Scientist: Which surface of the target does the binder cover?

Colleague: The target is Cupin, a bacterial protein with a β-barrel fold. The surface is mostly strands. Its middle is greasy, with I33, L35, I43, L55, L57, L76 and V78, and charged residues sit around it: E29, E46, R48 and E51. P59 and P60 lie in a loop at one side. Every structure and every binding effect discussed here is computed, not measured in a lab.

Scientist: These are the two chains, each numbered from its first residue.
Target, Cupin: MLGHNMESRLSYLEMEAGAEIPLHHHPHEQGGILLSGRMELTIGDETRVVEPGALYLIPPNVPHRAVAVGGPAVVLDVFSPVREDYAAMTNRYIPSQQ
Starting binder, 79 residues: MYKEIFELLKKSDLDAFLYEKDGEHYLAVVFEDEDGNEYILDLEVDPDEPMRINLKKLTEDEFFDLLDKYNAEVYFLPN

Computed backbone of the complex, before any changes:
């Protein structure tokens, strides 16, 4: 492992219907993707219900909150990656019709 | 162009992670084809700008716009 890993996805979270991650903030950036269900997601001053496939980014120190609405939700949250050398392990896709 | 990548992304289970390289921040989306080859869609993001994009609800034109907006690259990891 050369300083990155596919395991940098740090939190696979299953939220029961109505479960809330209360408003908070922290000094690291956070990304995530909603895998199933629906989630009312607040980032800063904007609140929006998101659906599966929603990719999001929460900047450092920005308040955020999440609520599973209309049923349970499953979220993959990804926090700051450990290292910058991830791309050294991959080949660039070349869009050549094959 | 990237039409085949768009179609694969729409039908695949998606994974994601954050990483930093050469001072730039990336939000990478990971998915597989039927042969188990992995694709990584690297979105170059501004860590100080919030983002919300539903990847499964993009039209093809919106996907192309997303690639341009985030200076995106696709990486291929063969099985």
């Amino acid at each position: 492992m050369l300083g990155h890993n596919m395991e940098s996805r740090l939190s696979y979270l299953e939220m029961e219907a109505g479960a809330e991650i209360p408003l908070h903030h922290h000094p690291h950036e956070q990304g995530g993707i909603l895998l199933s269900g629906r989630m009312e997601l607040t980032i800063g001053d904007e609140t929006r219900v998101v659906e599966p496939g929603a990719l999001y980014l929460i900047p450092p120190n920005v308040p955020h909150r999440a609520v599973a609405v209309g049923g349970p939700a499953v979220v993959l949250d990804v926090f700051s990656p450990v290292r910058e050398d991830y791309a050294a392990m991959t080949n660039r896709y070349i869009p050549s019709q094959q | 162009m990237y039409k085949e990548i768009f179609e694969l992304l729409k039908k695949s289970d998606l994974d994601a992670f954050l990483y930093e390289k050469d001072g730039e921040h990336y939000l990478a989306v990971v998915f597989e084809d039927e042969d188990g080859n992995e694709y990584i869609l690297d979105l170059e993001v501004d860590p100080d700008e919030p983002m919300r994009i539903n990847l499964k609800k993009l039209t093809e034109d919106e996907f192309f716009d997303l690639l341009d907006k985030y200076n995106a690259e696709v990486y291929f990891l063969p099985n």
The first candidate carries K21H, in the binder's first strand. What does K21 do before the change?

Colleague: That can't be said, because the model finds no dependable placement for the starting design. With H21, predicted affinity stays about level, and the placement is still unclear, so the contacts offer no explanation. The starting design remains the working design.

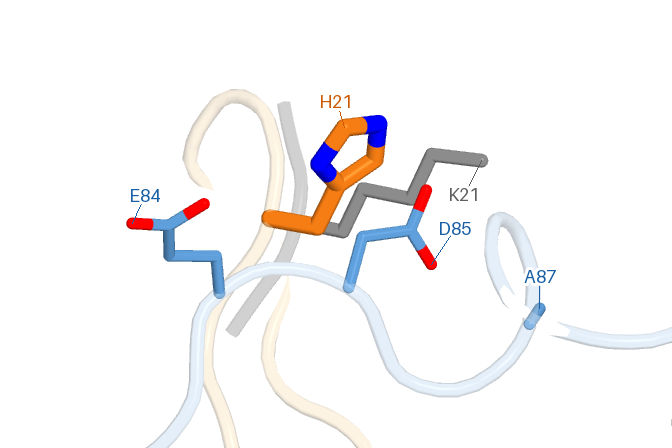
K21H close-up, with the old side chain gray, the new one orange and target residues E84, D85 and A87 blue. Only one of the repeated predictions is pictured each time, with dashes for its possible hydrogen bonds; the text follows the consensus of the predictions, so the two can differ.

Scientist: What about M51V, in the binder's fourth strand?

Colleague: M51 has no reliable contacts to describe either. The mutation is predicted to boost binding, and V51 joins the working design. V51 now pairs backbone to backbone with the target's L57 and packs against Y56 and L57. A compact, greasy side chain probably suits this greasy stretch.

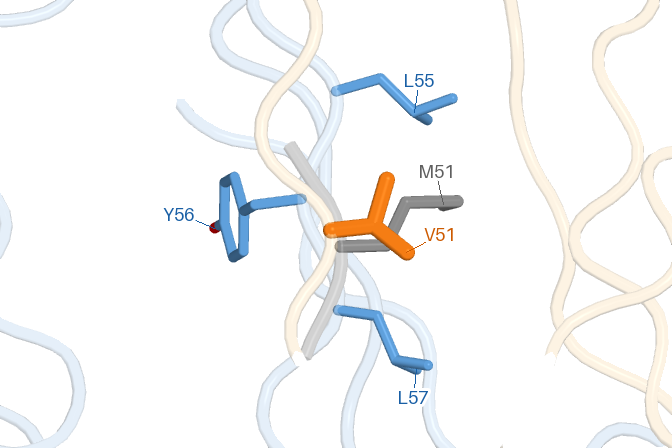
M51V close-up, with target residues L55, Y56 and L57.

Scientist: Staying in that strand, the next candidate has N54Q. What is N54 touching?

Colleague: Its side chain hydrogen-bonds to the backbone of the target's E51 and rests on G53 and A54. Predicted affinity increases with glutamine, so Q54 is carried forward. Q54 keeps the bond to E51's backbone and adds one to P52's. Glutamine has the same amide group on a longer side chain, which may be how it reaches both.

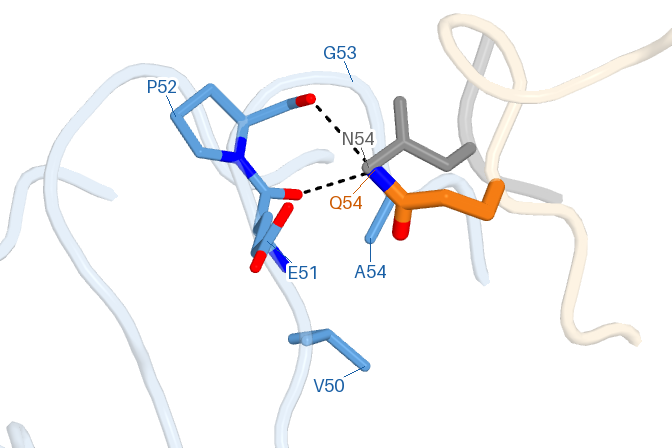
N54Q close-up, with target residues V50, E51, P52, G53 and A54.

Scientist: D15V changes a charged residue in the first strand. What surrounds D15?

Colleague: Mostly greasy target residues, Y12, I33, L35 and L76, all touched only lightly. The valine is predicted to boost binding, and the working design takes it. V15 packs against L76. Aspartate's charge gains little in such surroundings, which likely explains the difference.

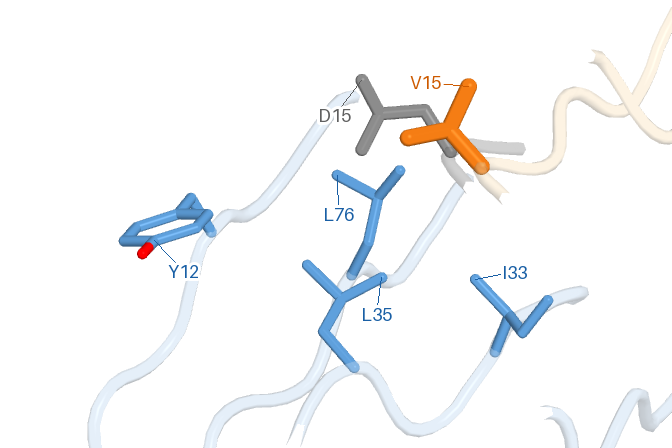
D15V close-up, with target residues Y12, I33, L35 and L76.

Scientist: Now a pair, F17V and L55K. Where do those two binder residues sit?

Colleague: F17 is in the first strand, against the target's L10. The binder's L55 is in a loop, where its backbone bonds with that of the target's G53 and its side chain packs on the target's own L55. Predicted affinity decreases sharply, so neither mutation is kept. The model no longer places the binder with confidence. A charged lysine facing a leucine is a plausible cause, but the pair can't be separated.

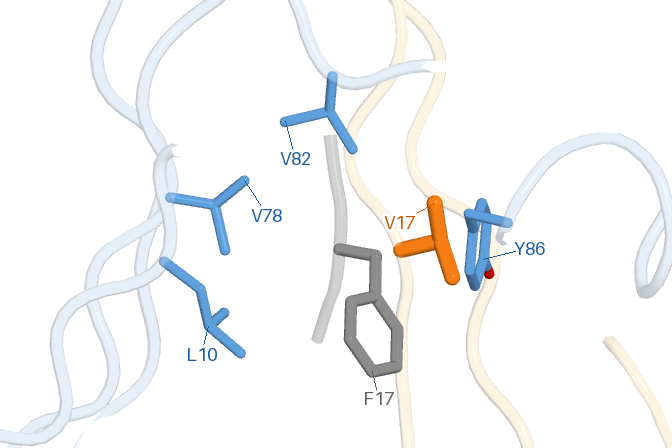
F17V close-up, laid onto the earlier design's pose, with target residues L10, V78, V82 and Y86.

Scientist: The next candidate has four mutations: L18R, V51I, Q54N and K57T. What do the old residues contribute?

Colleague: L18, in the first strand, packs on E29, Q30, L57, V78 and S80. V51 pairs with L57, Q54 bonds to the backbone of E51 and P52, and K57, in a loop, forms a salt bridge with E51. Together the mutations are predicted to diminish binding by a wide margin, and the working design stays as it is. No reliable contacts remain. Losing K57's charge opposite E51 may contribute, but no single mutation can be blamed.

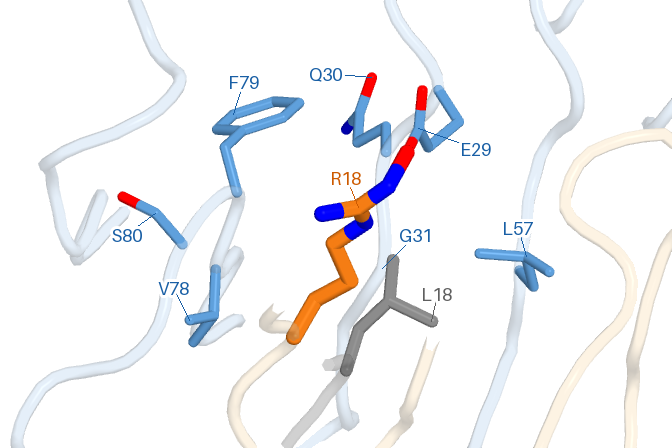
L18R close-up, with target residues E29, Q30, G31, L57, V78, F79 and S80.

Scientist: Then A16P in the first strand, together with R52M in the fourth. What are A16 and R52 doing?

Colleague: A16 packs only on I33. R52 has a salt bridge with E46 and hydrogen bonds to the backbone of L41 and E46, but it also sits close to R48, which has the same charge. The pair is predicted to boost binding, and both mutations go forward. P16 packs on L10, G32, I33, L76 and V78, while M52 spreads over L41, I43, E46, R48 and V50. Wider greasy contact, without the clash of like charges, may outweigh the lost salt bridge. How much each mutation adds is unknown.

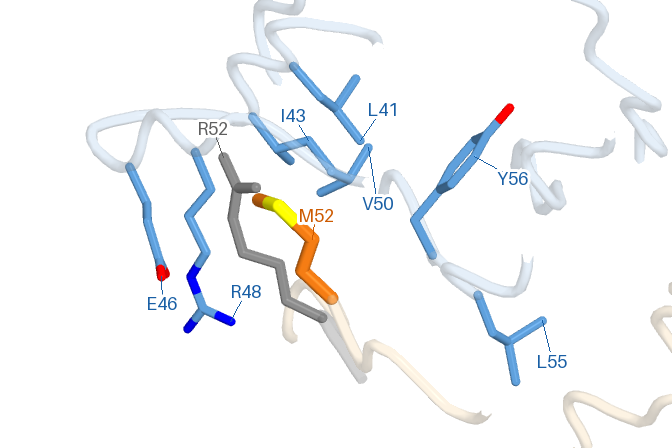
R52M close-up, with target residues L41, I43, E46, R48, V50, L55 and Y56.

Scientist: Another set of four: H25Y, P50A, Q54D and L55I. What is at stake there?

Colleague: H25, in the second strand, hydrogen-bonds to E29. P50, in a loop, packs on I43 and P59. Q54 bonds to E51's backbone and packs on V50, and the binder's L55 still pairs with G53 and packs on the target's L55. Predicted affinity drops a long way, and all four are left out. D54 does gain a salt bridge with R48, and A50 keeps P50's contacts. But Y25 loses the bond to E29, and I55 loses both the pairing and the packing. Those losses may outweigh the new salt bridge, though the set can't be untangled.

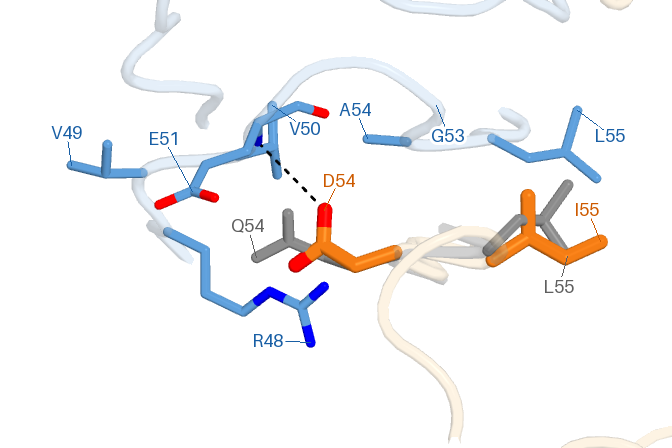
Q54D and L55I close-up, with target residues R48, V49, V50, E51, G53, A54 and L55.

Scientist: E49K reverses a charge in a loop. Does E49 touch much?

Colleague: Only L57 and P59, and lightly. The swap leaves predicted affinity essentially unchanged, so E49 stays. K49 grazes the same two residues. Neither carries a charge, which may be why the sign matters little.

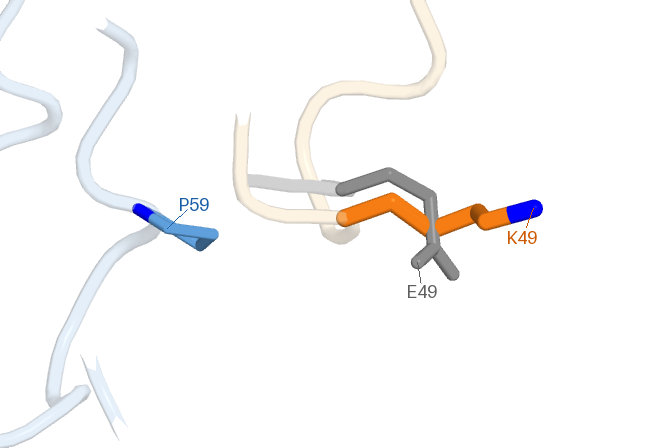
E49K close-up, with target residue P59.

Scientist: The same E49K also appears alongside L18I. What does L18 hold at this stage?

Colleague: It packs on E29, Q30 and V78. The double mutant comes out about equal to the working design, which doesn't change. I18 keeps those contacts and adds L57, and K49 behaves as before. Isoleucine and leucine are alike in size and greasiness, so a small effect is reasonable.

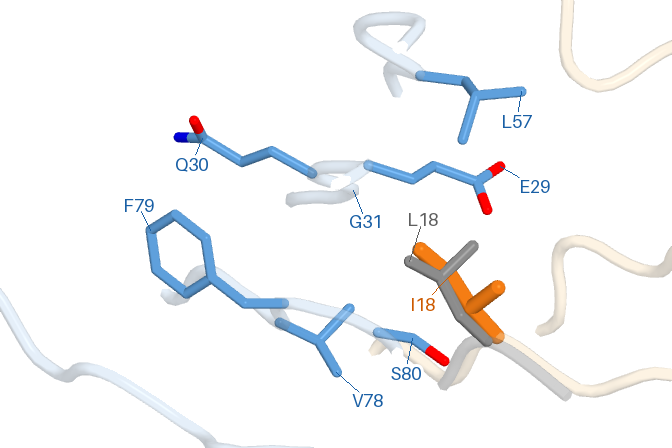
L18I close-up, with target residues E29, Q30, G31, L57, V78, F79 and S80.

Scientist: P16W puts a large aromatic residue in the first strand. What would it replace?

Colleague: P16's packing on L10, G32, I33, L76 and V78. Tryptophan is predicted to diminish binding severely, so P16 stays. The model loses its confident placement of the binder. As this is the only mutation, the fault lies with W16, and its bulk is the likely reason.

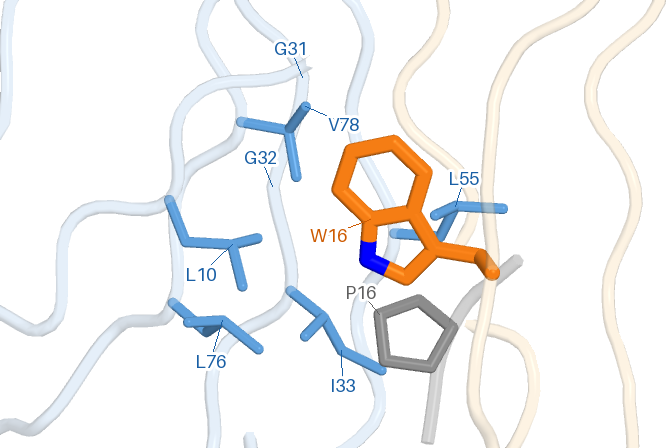
P16W close-up, with target residues L10, G31, G32, I33, L55, L76 and V78.

Scientist: And D48N, which removes a charge from a loop?

Colleague: D48 only brushes P59. There is no real shift in predicted affinity, and D48 is retained. N48 brushes P59 and P60. With no charged partner in contact, the lost charge probably costs little.

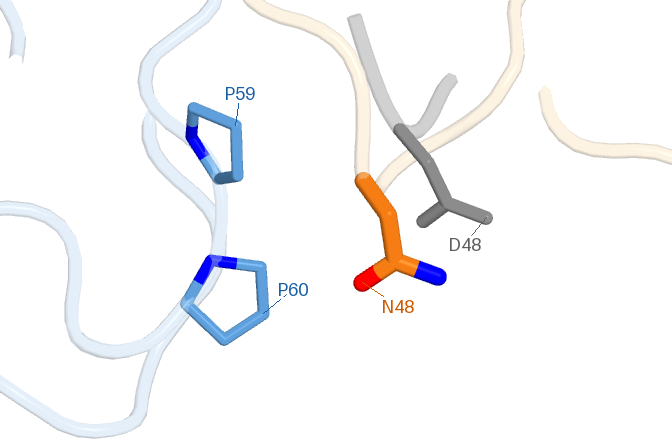
D48N close-up, with target residues P59 and P60.

Scientist: One residue earlier in that loop is P47T. What does P47 contact?

Colleague: It has light contact with E29, L57, P59 and P60. Threonine performs about as well as proline in the predictions, so the working design keeps P47. T47 loses the touch on L57 and keeps the others. Contacts this slight probably leave little to lose.

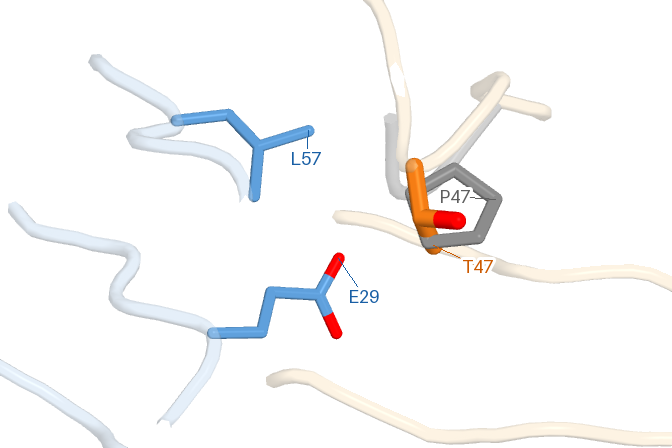
P47T close-up, with target residues E29 and L57.

Scientist: Next come four together: P16H, F17G, P47Y and M52Y. What are F17 and M52 touching now?

Colleague: F17 packs on the target's M6. M52 covers L41, I43, E46, R48 and V50, and its backbone hydrogen-bonds to R48. P16 and P47 are as described. This candidate is predicted to bind far more weakly, and none of its mutations is kept. The binder shifts on the surface. H16 gains hydrogen bonds to the backbone of G31 and G32, and Y47 packs on P60, but G17 has no steady contact and Y52 no longer reaches L41, I43 or E46. The loss of greasy contact may matter, but the cause can't be pinned to one position.

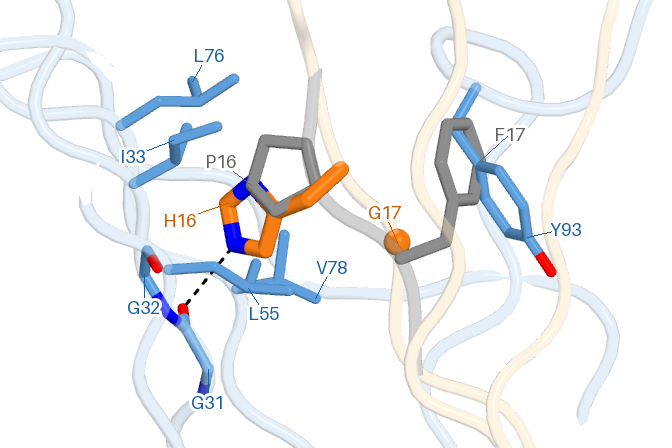
P16H and F17G close-up, with target residues G31, G32, I33, L55, L76, V78 and Y93.

Scientist: Then D13I, F17E, V29A and E49K. Where do D13 and V29 sit?

Colleague: D13 is in a loop without steady contact, and V29 is in the second strand, packed on the target's L55. Predicted affinity increases, and all four mutations enter the working design. The contacts don't explain it well: I13 grazes L35, E17 grazes V78, A29 grazes I33, and M52's backbone bond to R48 is lost. The binder's L27 does now pack on L57. E49K alone changes nothing noticeable, so the gain more likely involves the other three.

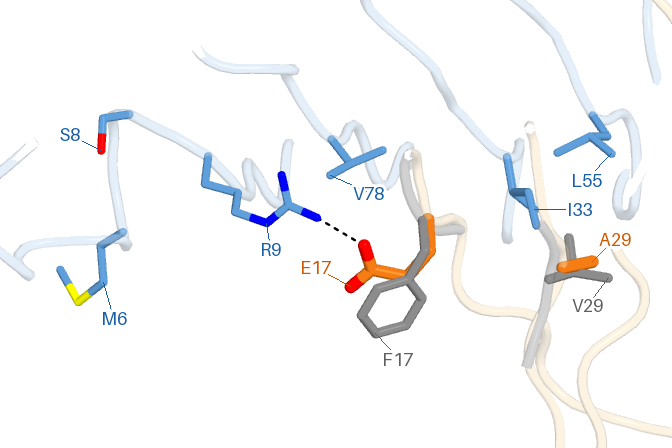
F17E and V29A close-up, with target residues M6, S8, R9, I33, L55 and V78.

Scientist: And P47S, back in the loop?

Colleague: P47 still has only light contact with E29, L57, P59 and P60. Serine makes no clear difference to predicted affinity, and P47 remains. S47 touches the same four residues just as lightly, which fits the flat result.

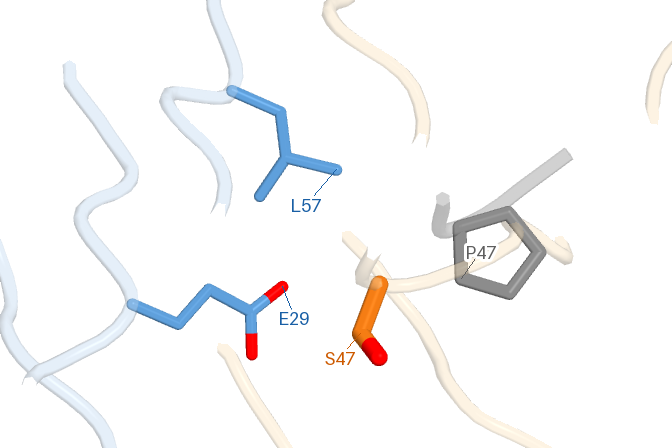
P47S close-up, with target residues E29 and L57.

Scientist: So which design is best overall?

Colleague: The one carrying D13I, D15V, A16P, F17E, V29A, E49K, M51V, R52M and N54Q. Its predicted affinity is far above the starting design's, and the model now places it with confidence. Whether it really binds is unknown.
Final binder: MYKEIFELLKKSILVPELYEKDGEHYLAAVFEDEDGNEYILDLEVDPDKPVMIQLKKLTEDEFFDLLDKYNAEVYFLPN

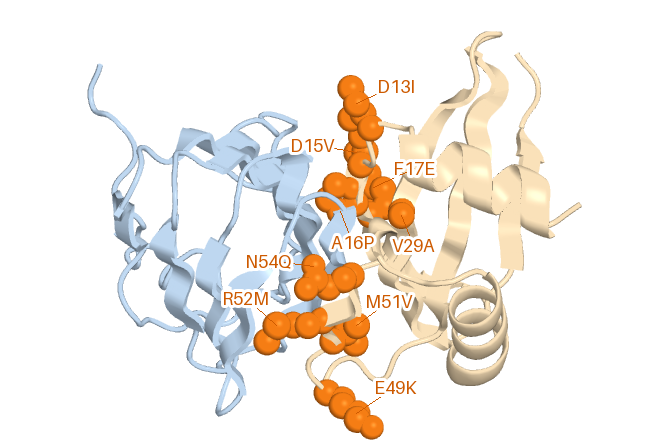
The whole final complex, with the target pale blue, the binder pale orange and the side chains that differ from the start shown as orange spheres.

Scientist: What does this target want from a binder?

Colleague: The predictions favor two binder strands carrying the interface. In the first, positions 15, 16 and 18 face I33, L76 and V78 and want greasy side chains of modest size. V15 is favored over aspartate, P16 over tryptophan, and L18 and I18 look interchangeable.

In the fourth, V51 pairs with L57, and M52 covers I43 and the side chains of E46 and R48. Q54 reaches the backbone beside E51, and glutamine is favored over asparagine there. Beside that strand, L55 pairs with G53, and K57 matches E51's charge. Both candidates that change L55 fall far behind, as does the one that changes K57, but always with other mutations present. H25's bond to E29 looks worth keeping, with the same doubt.

Positions 47, 48 and 49 tolerate change, apart from P47Y, which is seen only in a failing set. Position 17 is unsettled: glutamate appears in a favored set, valine and glycine in poor ones. What to avoid is a charge against the greasy center, as with D15, or too much bulk at position 16.